# Designing a nanobody against a bacterial phytanoyl-CoA dioxygenase

Our target is a bacterial protein annotated as a phytanoyl-CoA dioxygenase, and our binder is a nanobody, a single antibody variable domain.

Target sequence: MGVCPVAEEHVRFYSENGYVQFKGFFSREEVAALGEALDQAVANKRERIIGQKGPVAENYALVFNQLVNLWTDYSAVKPYSFHPRLAESARRLAECRHVRIYHDHALIKPPGEKSRETNWHQDAPYWPMEPVGALSAWVAVDDVDLSNGCMQFIPGSHKYGRLEPIKLGVDGESIVDRMKQAGQPVGEPVVMDMPAGGVTFHHGCLFHYATPNRSDRPRRAFAIIYIPDYAVFRGGKEAAGAGDEMEAGKPWDHPLHPILAGEP

Starting nanobody: QVQLQESGGGLVQPGGSLRLSCIASGRTSSIGFMGWFRQVPGKERTFVSGIIWRSGFAYYVNSVKGRFTISRDRAKNTVYLQMNSLKPEDTAVYYCAASDSAPRERYWGQGTQVTVSS

Predicted starting complex, target first:
Amino acid sequence: MGVCPVAEEHVRFYSENGYVQFKGFFSREEVAALGEALDQAVANKRERIIGQKGPVAENYALVFNQLVNLWTDYSAVKPYSFHPRLAESARRLAECRHVRIYHDHALIKPPGEKSRETNWHQDAPYWPMEPVGALSAWVAVDDVDLSNGCMQFIPGSHKYGRLEPIKLGVDGESIVDRMKQAGQPVGEPVVMDMPAGGVTFHHGCLFHYATPNRSDRPRRAFAIIYIPDYAVFRGGKEAAGAGDEMEAGKPWDHPLHPILAGEP
Amino acid sequence: QVQLQESGGGLVQPGGSLRLSCIASGRTSSIGFMGWFRQVPGKERTFVSGIIWRSGFAYYVNSVKGRFTISRDRAKNTVYLQMNSLKPEDTAVYYCAASDSAPRERYWGQGTQVTVSS
């Protein structure tokens, strides 16, 4: 029964700028329950947290910890991964007939002086789909601002399309710097501060960034990536592990990528 | 249902240009996305370019970006692909596609051959 907040003005804004923000999408009570579910998921995966071992994994853990496909293992998370208001919002923003889930993920930015930025990048280079029309909903589980790793976007940067990826966790790697060195115009960033329960949606090719978390607590966010009906599987590896069970050039028709909103 | 008819293919020398057209007819009110795929014999169809019908937002595979331009005319139910600076590797059968409600019911045209050869 949830009412989708996306109106025509938001679709136009999203098309032009590559993002949209809703500061009160969920109540604090709703996201507190999500936070508890995420905390349990992280605790249950403790022995498998790769970012706490090895030099590369150690640097990556200072950027953030990421758990993917939580809905498959955690029934308390699934109502948020499959949330109908989020899915319908994504469908309207993507201007498509239906959306499927690519995957969900928890994004935990560690606190303290060793916390590192999530440098300017795109998500789309990691996604095996064409066209790259997929988008992410990013749910603030905690209040976010510049002190604890809130997101920043470069409006309109999704119009550059899919570019060569950067390596997260490697010092000095920034897609913004790469564009400037190539003589390409890059706009000014905007800050996506918001209270717990706020949500942003951003296009997979949008340049985005998160500051280090200089607070005294981990910053928790939960994200869902949506595939529009017009995107096909490109072949290769994909995070949910279904790549060997799908054919390149075909729709994402697989049990790990169910339709969450719109007509089949 | 939706019927798609491509035209504009042919033989062209490297560096040349072609303009493909695809006219949609039938139950076109359900179309939200139209585009082009291409196929080389023995290979799978691959995405080339597509356009969101309402907004006109265009997508391109990286190998054609800057050389190909997709556009649409909503009044004529037609999508166009302007193909400039053509290369031998662009040689393929080009298929018009329109998205529909079911995965298996993406509508396809019959295809139009594009050959880039000296």

The site is made mostly of loops and helices. The target's loops supply E95, R97, the stretch from E130 to G133, R162, D229 and Y230. Its helices supply E8 and H158 to Y160, and a strand adds H203. Numbering runs sequentially along each chain, without an antibody numbering scheme.

Every structure here is a computer model, and every effect on binding is a prediction from scoring those models, with nothing measured. Each mutant is built on the current lead, the best design so far, and compared with it.

## 1. Positions 100, 103 and 106

We begin in the binder's CDR3, with D to E at position 100, P to Y at position 103 and R to K at position 106. This mutant comes out far behind in the prediction.

In the starting design, the backbone of D100 hydrogen-bonds to target R97, P103 only grazes the target, and R106 hydrogen-bonds to the backbone of target Y230. The mutant has no reliable pose, so we cannot read its contacts. Two replacements conserve charge, while the third removes proline's backbone constraint and adds a large ring, but we cannot separate their effects. The starting design remains the current lead.

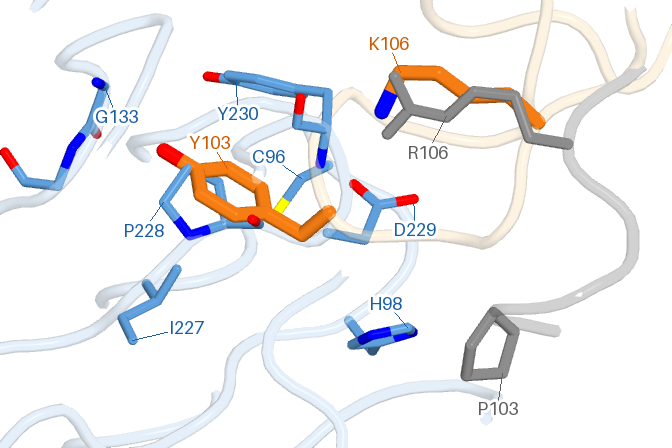
P to Y at position 103 and R to K at position 106 are laid onto the earlier pose near target H98, D229 and Y230, with old side chains in gray, new ones in orange and target residues in blue. Only one of the repeated predictions is pictured each time, with dashes for its possible hydrogen bonds; a bond that most other predictions lack is treated as absent in the text.

## 2. Position 52

Next comes I to L at position 52, in CDR2. Predicted binding is greatly improved.

The isoleucine packs against target E95 and Y230, and so does the leucine. What is new lies nearby: binder S55, already hydrogen-bonded to E95, now also engages it through its backbone. Leucine is the same size as isoleucine but branches one carbon farther from the main chain, which may let the loop settle more closely around E95. This mutant becomes the current lead.

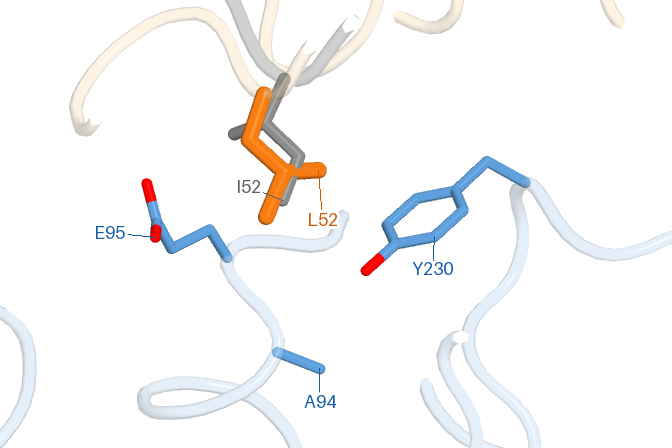
I to L at position 52 is shown with target A94, E95 and Y230.

## 3. Positions 99, 102 and 103

Back in CDR3, we have S to G at position 99, A to S at position 102 and P to L at position 103. The combination is computed to be strongly unfavorable.

Binder S99 only brushes target D229 and Y230, and the other two residues have no consistent contact, yet the mutant cannot be placed with confidence. Lost contacts explain little here. Adding a glycine while removing a proline could loosen the loop, though that is an inference. We keep the current lead.

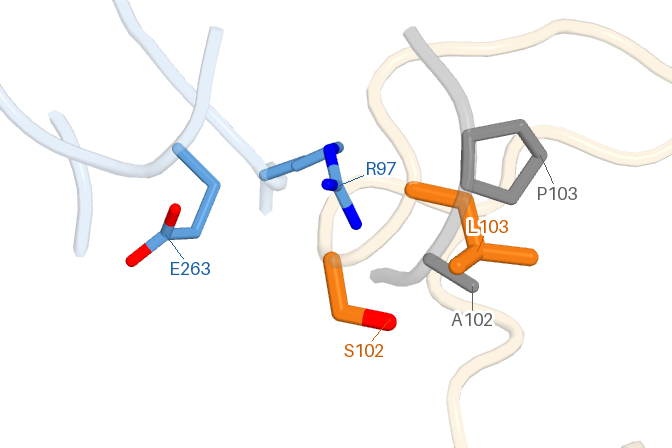
A to S at position 102 and P to L at position 103 are laid onto the earlier pose beside target R97 and E263.

## 4. Positions 59, 104 and 106

This mutant carries Y to M at position 59 in CDR2, with R to F at both positions 104 and 106 in CDR3. It is far inferior by the score.

Binder Y59 lies against target P131, V132 and G133 and hydrogen-bonds to H203. Methionine has neither its flat ring nor its hydroxyl. R104 has no stable partner, while R106 rests on target Y230 and bonds to its backbone. No dependable pose emerges, and losing the tyrosine is a plausible but unisolated cause. The current lead stands.

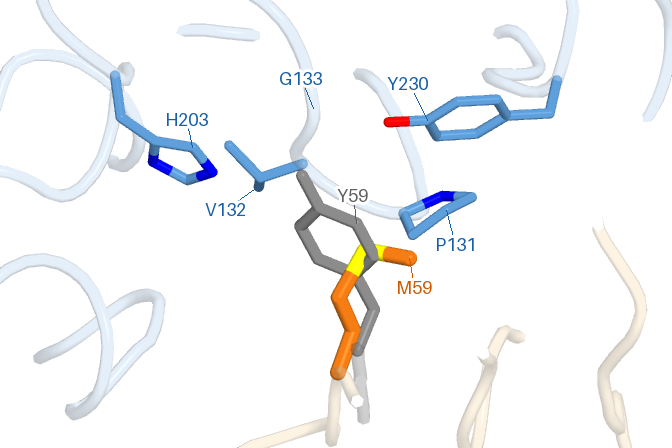
Y to M at position 59 is shown with target P131, V132, G133 and H203.

## 5. Position 101

Now consider S to L at position 101, in CDR3. Predicted binding is reduced.

The serine lightly touches target R97 and E263, whereas the leucine finds no lasting contact. The binder's framework residue F37 also stops packing against target V232. A hydrophobic side chain may have little to gain beside those charged residues, although the contacts do not establish the cause. The serine stays.

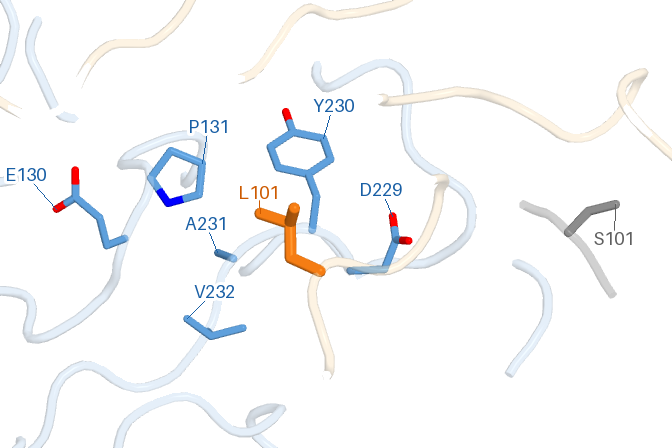
S to L at position 101 is shown with the old binder laid onto the new pose, along with target E130, P131, Y230 and V232.

## 6. Position 55

In CDR2, the replacement is S to N at position 55. The prediction puts this mutant far behind.

Binder S55 hydrogen-bonds to target E95 through both its hydroxyl and its backbone. With asparagine, the complex has no trustworthy pose. Asparagine can also donate hydrogen bonds, but its amide is larger and reaches farther, so the likely problem is geometry. Because this replacement is made alone, we can assign the loss to it. The current lead keeps S55.

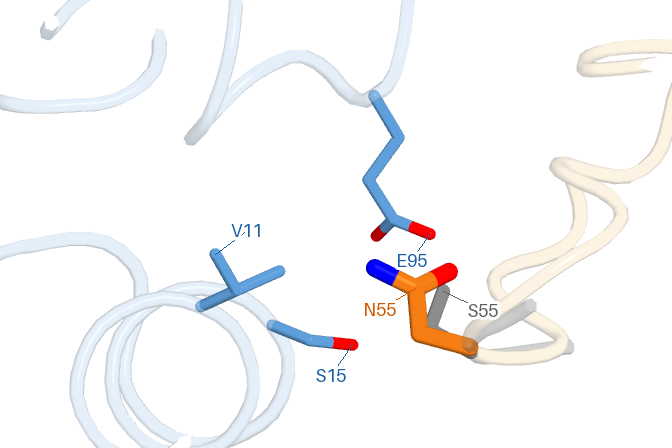
S to N at position 55 is laid onto the earlier pose near target V11, S15 and E95.

## 7. Position 99

Here is the same exchange in CDR3, S to N at position 99. Predicted binding is essentially unchanged.

Where serine only skims target D229 and Y230, asparagine packs against Y230. Binder P103 also gains packing on target P264, while F37 loses its contact with target V232. These changes may offset one another, and an added contact need not mean a better design. The current lead is retained.

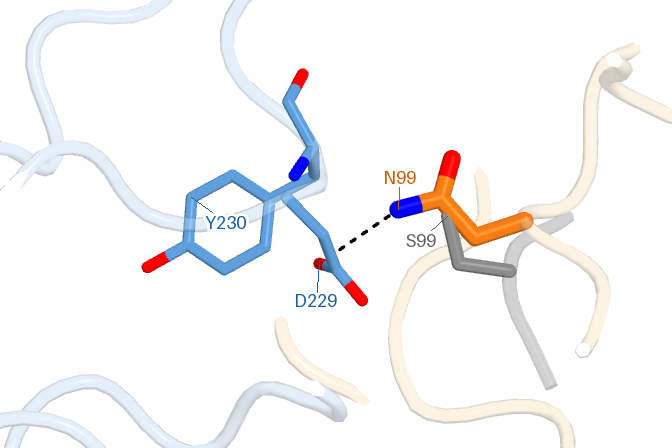
S to N at position 99 is shown with target D229 and Y230.

## 8. Positions 59, 102 and 104

We combine Y to R at position 59, A to I at position 102 and R to Y at position 104. By the score, the result is greatly inferior.

The two CDR3 residues have no regular contacts to lose. Y59 does: its packing on target P131 to G133 and its bond to H203. A flexible, charged arginine seems a poor substitute on that largely nonpolar patch. With no credible pose and three replacements, this remains a suspicion. Nothing is carried forward.

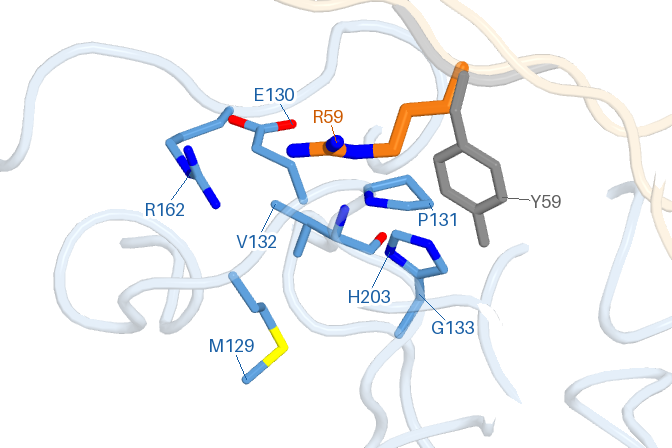
Y to R at position 59 is laid onto the earlier pose among target E130 to G133, R162 and H203.

## 9. Positions 99, 100, 103 and 104

This CDR3 mutant has S to N at position 99, D to S at position 100, P to S at position 103 and R to P at position 104. It comes out ahead in the prediction.

N99 again packs on target Y230, and F37 again leaves target V232. S100 grazes target R97, as the aspartate did. S103 and P104, whose predecessors had no steady partners, now brush R97, and P104 also brushes target P264.

Since N99 alone makes little difference, the gain seems to need at least one of the other replacements. Moving the proline may reshape the loop, and removing an arginine may ease repulsion near R97. All four enter the current lead.

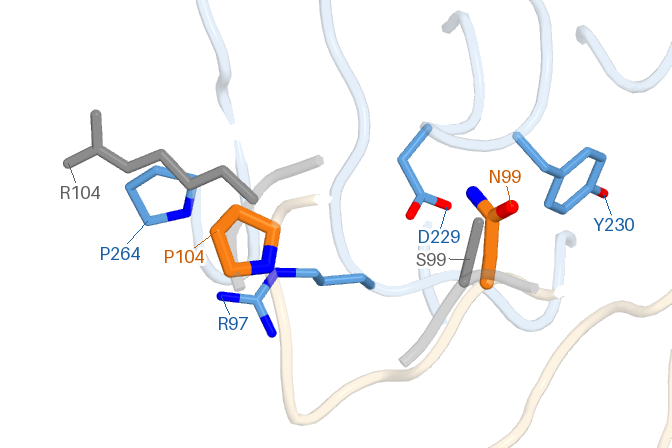
S to N at position 99 and R to P at position 104 are shown with target R97, D229, Y230 and P264.

## 10. Positions 52, 54 and 101

Next we have L to P at position 52, R to E at position 54 and S to K at position 101. Predicted binding is sharply reduced.

In the current lead, L52 packs on target E95 and Y230, R54 forms a salt bridge with target E8, and the backbone of S101 bonds to target R97. The mutant gives no convincing pose. Proline could distort CDR2, glutamate would face the like charge of E8, and lysine would bring positive charge near R97. Any of these could contribute, and none is kept.

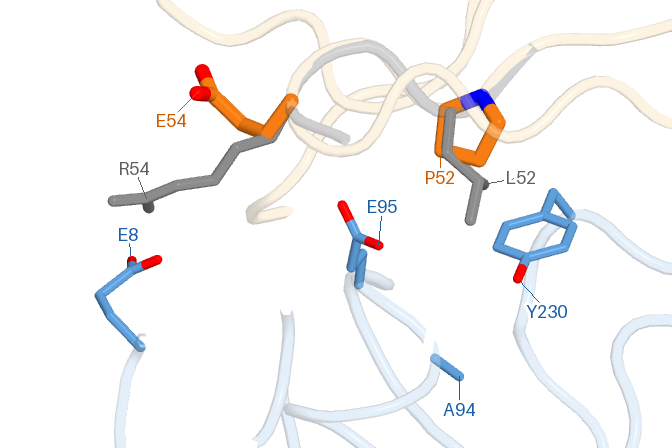
L to P at position 52 and R to E at position 54 are laid onto the earlier pose with target E8, A94, E95 and Y230.

## 11. Position 104

Take P to V at position 104, in CDR3. This replacement is computed to be unfavorable.

Proline has only glancing contact with target R97 and P264. Valine packs on P264, and binder S101 gains packing on R97, so the contacts do not account for the decline. Proline may be useful because it restricts the loop's backbone, and it stays in the current lead.

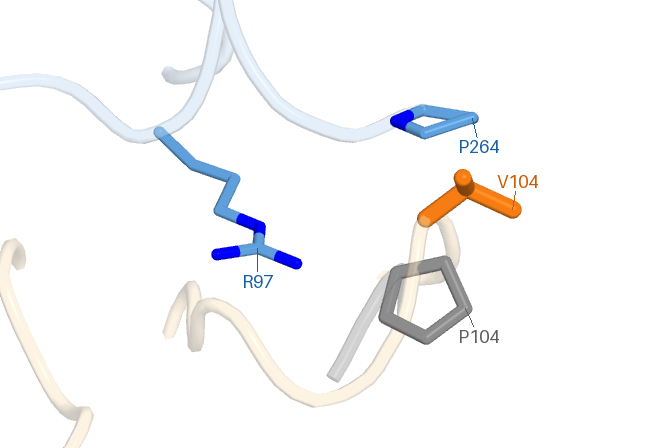
P to V at position 104 is shown with target R97 and P264.

## 12. Positions 54, 55, 101 and 106

These replacements are R to Y at position 54, S to N at position 55, S to R at position 101 and R to Q at position 106. The mutant falls far behind in the prediction.

The original residues bond to target E8, E95, R97 and Y230, respectively, and the mutant has no reliable pose. Tyrosine cannot form the salt bridge to E8, and arginine at 101 could repel R97. However, N55 causes a large predicted loss by itself, so we learn little about its companions. The current lead holds.

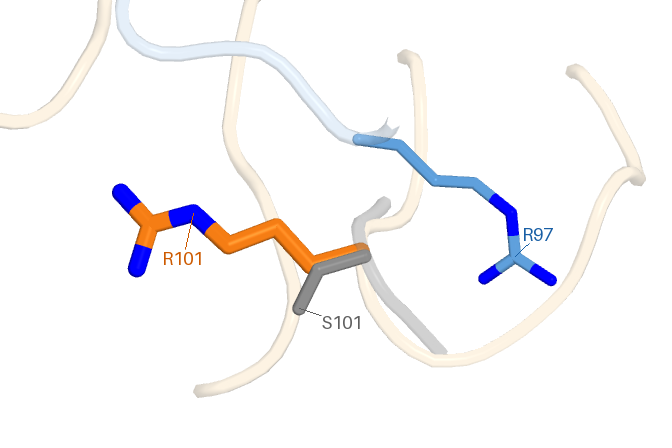
S to R at position 101 is laid onto the earlier pose next to target R97.

## 13. Positions 54, 59 and 101

Now we try R to K at position 54, Y to V at position 59 and S to G at position 101. Together they are computed to be highly unfavorable.

The binder's placement is too uncertain to give new contacts. Lysine keeps the charge that pairs with target E8, and glycine could in principle keep the backbone bond to target R97. Valine, though, is unlikely to cover target P131 to G133 as tyrosine does, and has no hydroxyl for H203. Position 59 is again a suspect, though never tested alone. We stay with the current lead.

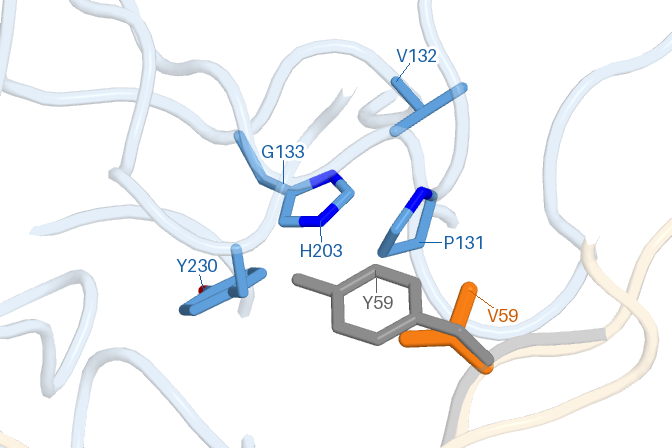
Y to V at position 59 is laid onto the earlier pose with target P131, V132, G133 and H203.

## 14. Positions 32, 58 and 106

This mutant spans the three CDRs: G to T at position 32, A to K at position 58 and R to A at position 106. It is superior by the score.

T32 grazes target E95, as the glycine did, and position 58 has no consistent contact before or after. A106 gives up the hydrogen bond to the backbone of target Y230, while the backbone of binder S103 gains one to target R97. So the R106 bond is dispensable in this setting. CDR3 may sit better against R97, but no single replacement can take the credit. All three join the current lead.

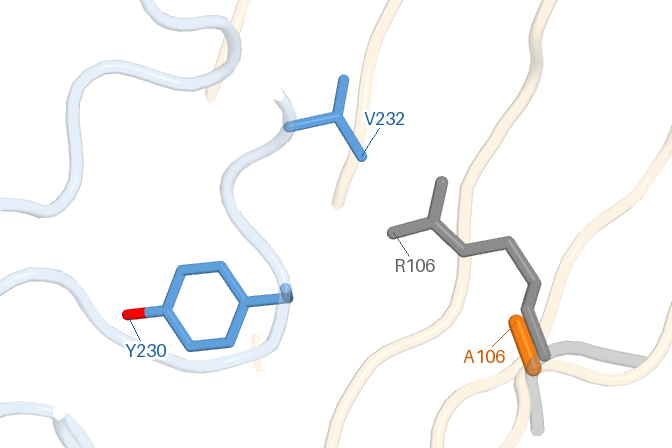
R to A at position 106 is shown with target Y230 and V232.

## 15. Positions 52, 99 and 102

Here we have L to K at position 52, N to R at position 99 and A to D at position 102. The prediction leaves this mutant about level with the current lead.

K52 gives up leucine's packing on target Y230, but packs on A94 and E95, forms a salt bridge with E95 and bonds to the backbone of L93. R99 keeps the packing on Y230 and adds packing and a salt bridge with target D229. D102, like alanine, barely reaches target R97. The charges are complementary, but the cost of stripping water from them may cancel the benefit. The current lead is unchanged.

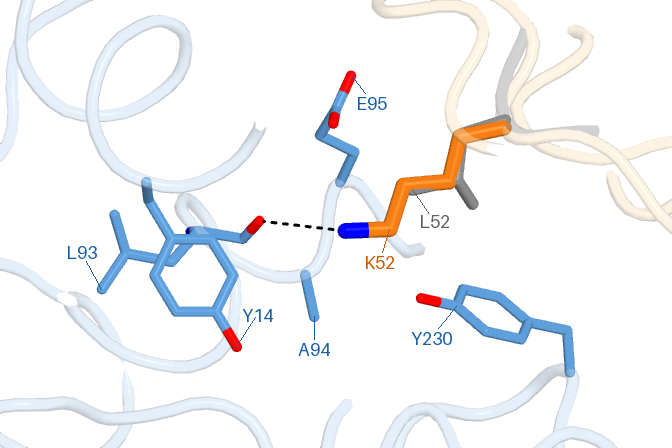
L to K at position 52 is shown with target L93, A94, E95 and Y230.

## What this target wants from a binder

The best design is mutant 14, which carries the replacements from mutants 2, 9 and 14. It has a confidently modelled interface and is far ahead of the start in predicted binding.

Final nanobody: QVQLQESGGGLVQPGGSLRLSCIASGRTSSITFMGWFRQVPGKERTFVSGILWRSGFKYYVNSVKGRFTISRDRAKNTVYLQMNSLKPEDTAVYYCAANSSASPEAYWGQGTQVTVSS

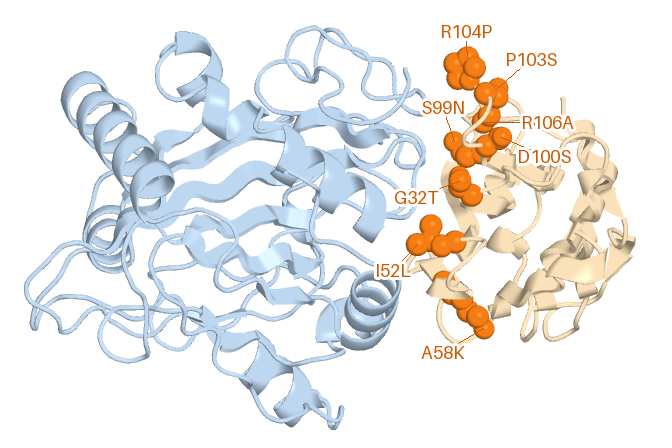
The final complex has the target in pale blue, the binder in pale orange and the side chains that differ from the start as orange spheres.

The predictions favor a precisely fitted CDR2. Position 52 prefers leucine to isoleucine against target E95 and Y230, with lysine tolerated in one combination. Position 55 prefers a small serine to asparagine for bonding to E95. R54 supplies a positive charge for target E8, and Y59 supplies a ring for P131 to G133 and a hydroxyl for H203. Every mutant altering either falls far behind, though always with other replacements present.

Around this core, binder F33 packs on target P131 and Y230, F47 on E130 and P131, and F57 on H158. Binder N62 bonds to the target backbone at R162, and K65 at K159 and Y160. These aromatic and polar residues are never varied, so their support comes from the modelled contacts alone.

In CDR3, the predictions favor small serines at 101 and 103, whose backbones bond to target R97, and proline at 104, with N99 resting on target Y230. Position 106 does not need a long, charged side chain. They argue against leucine at 101, valine at 104 and asparagine at 55, and against assuming that extra packing or salt bridges will improve predicted binding.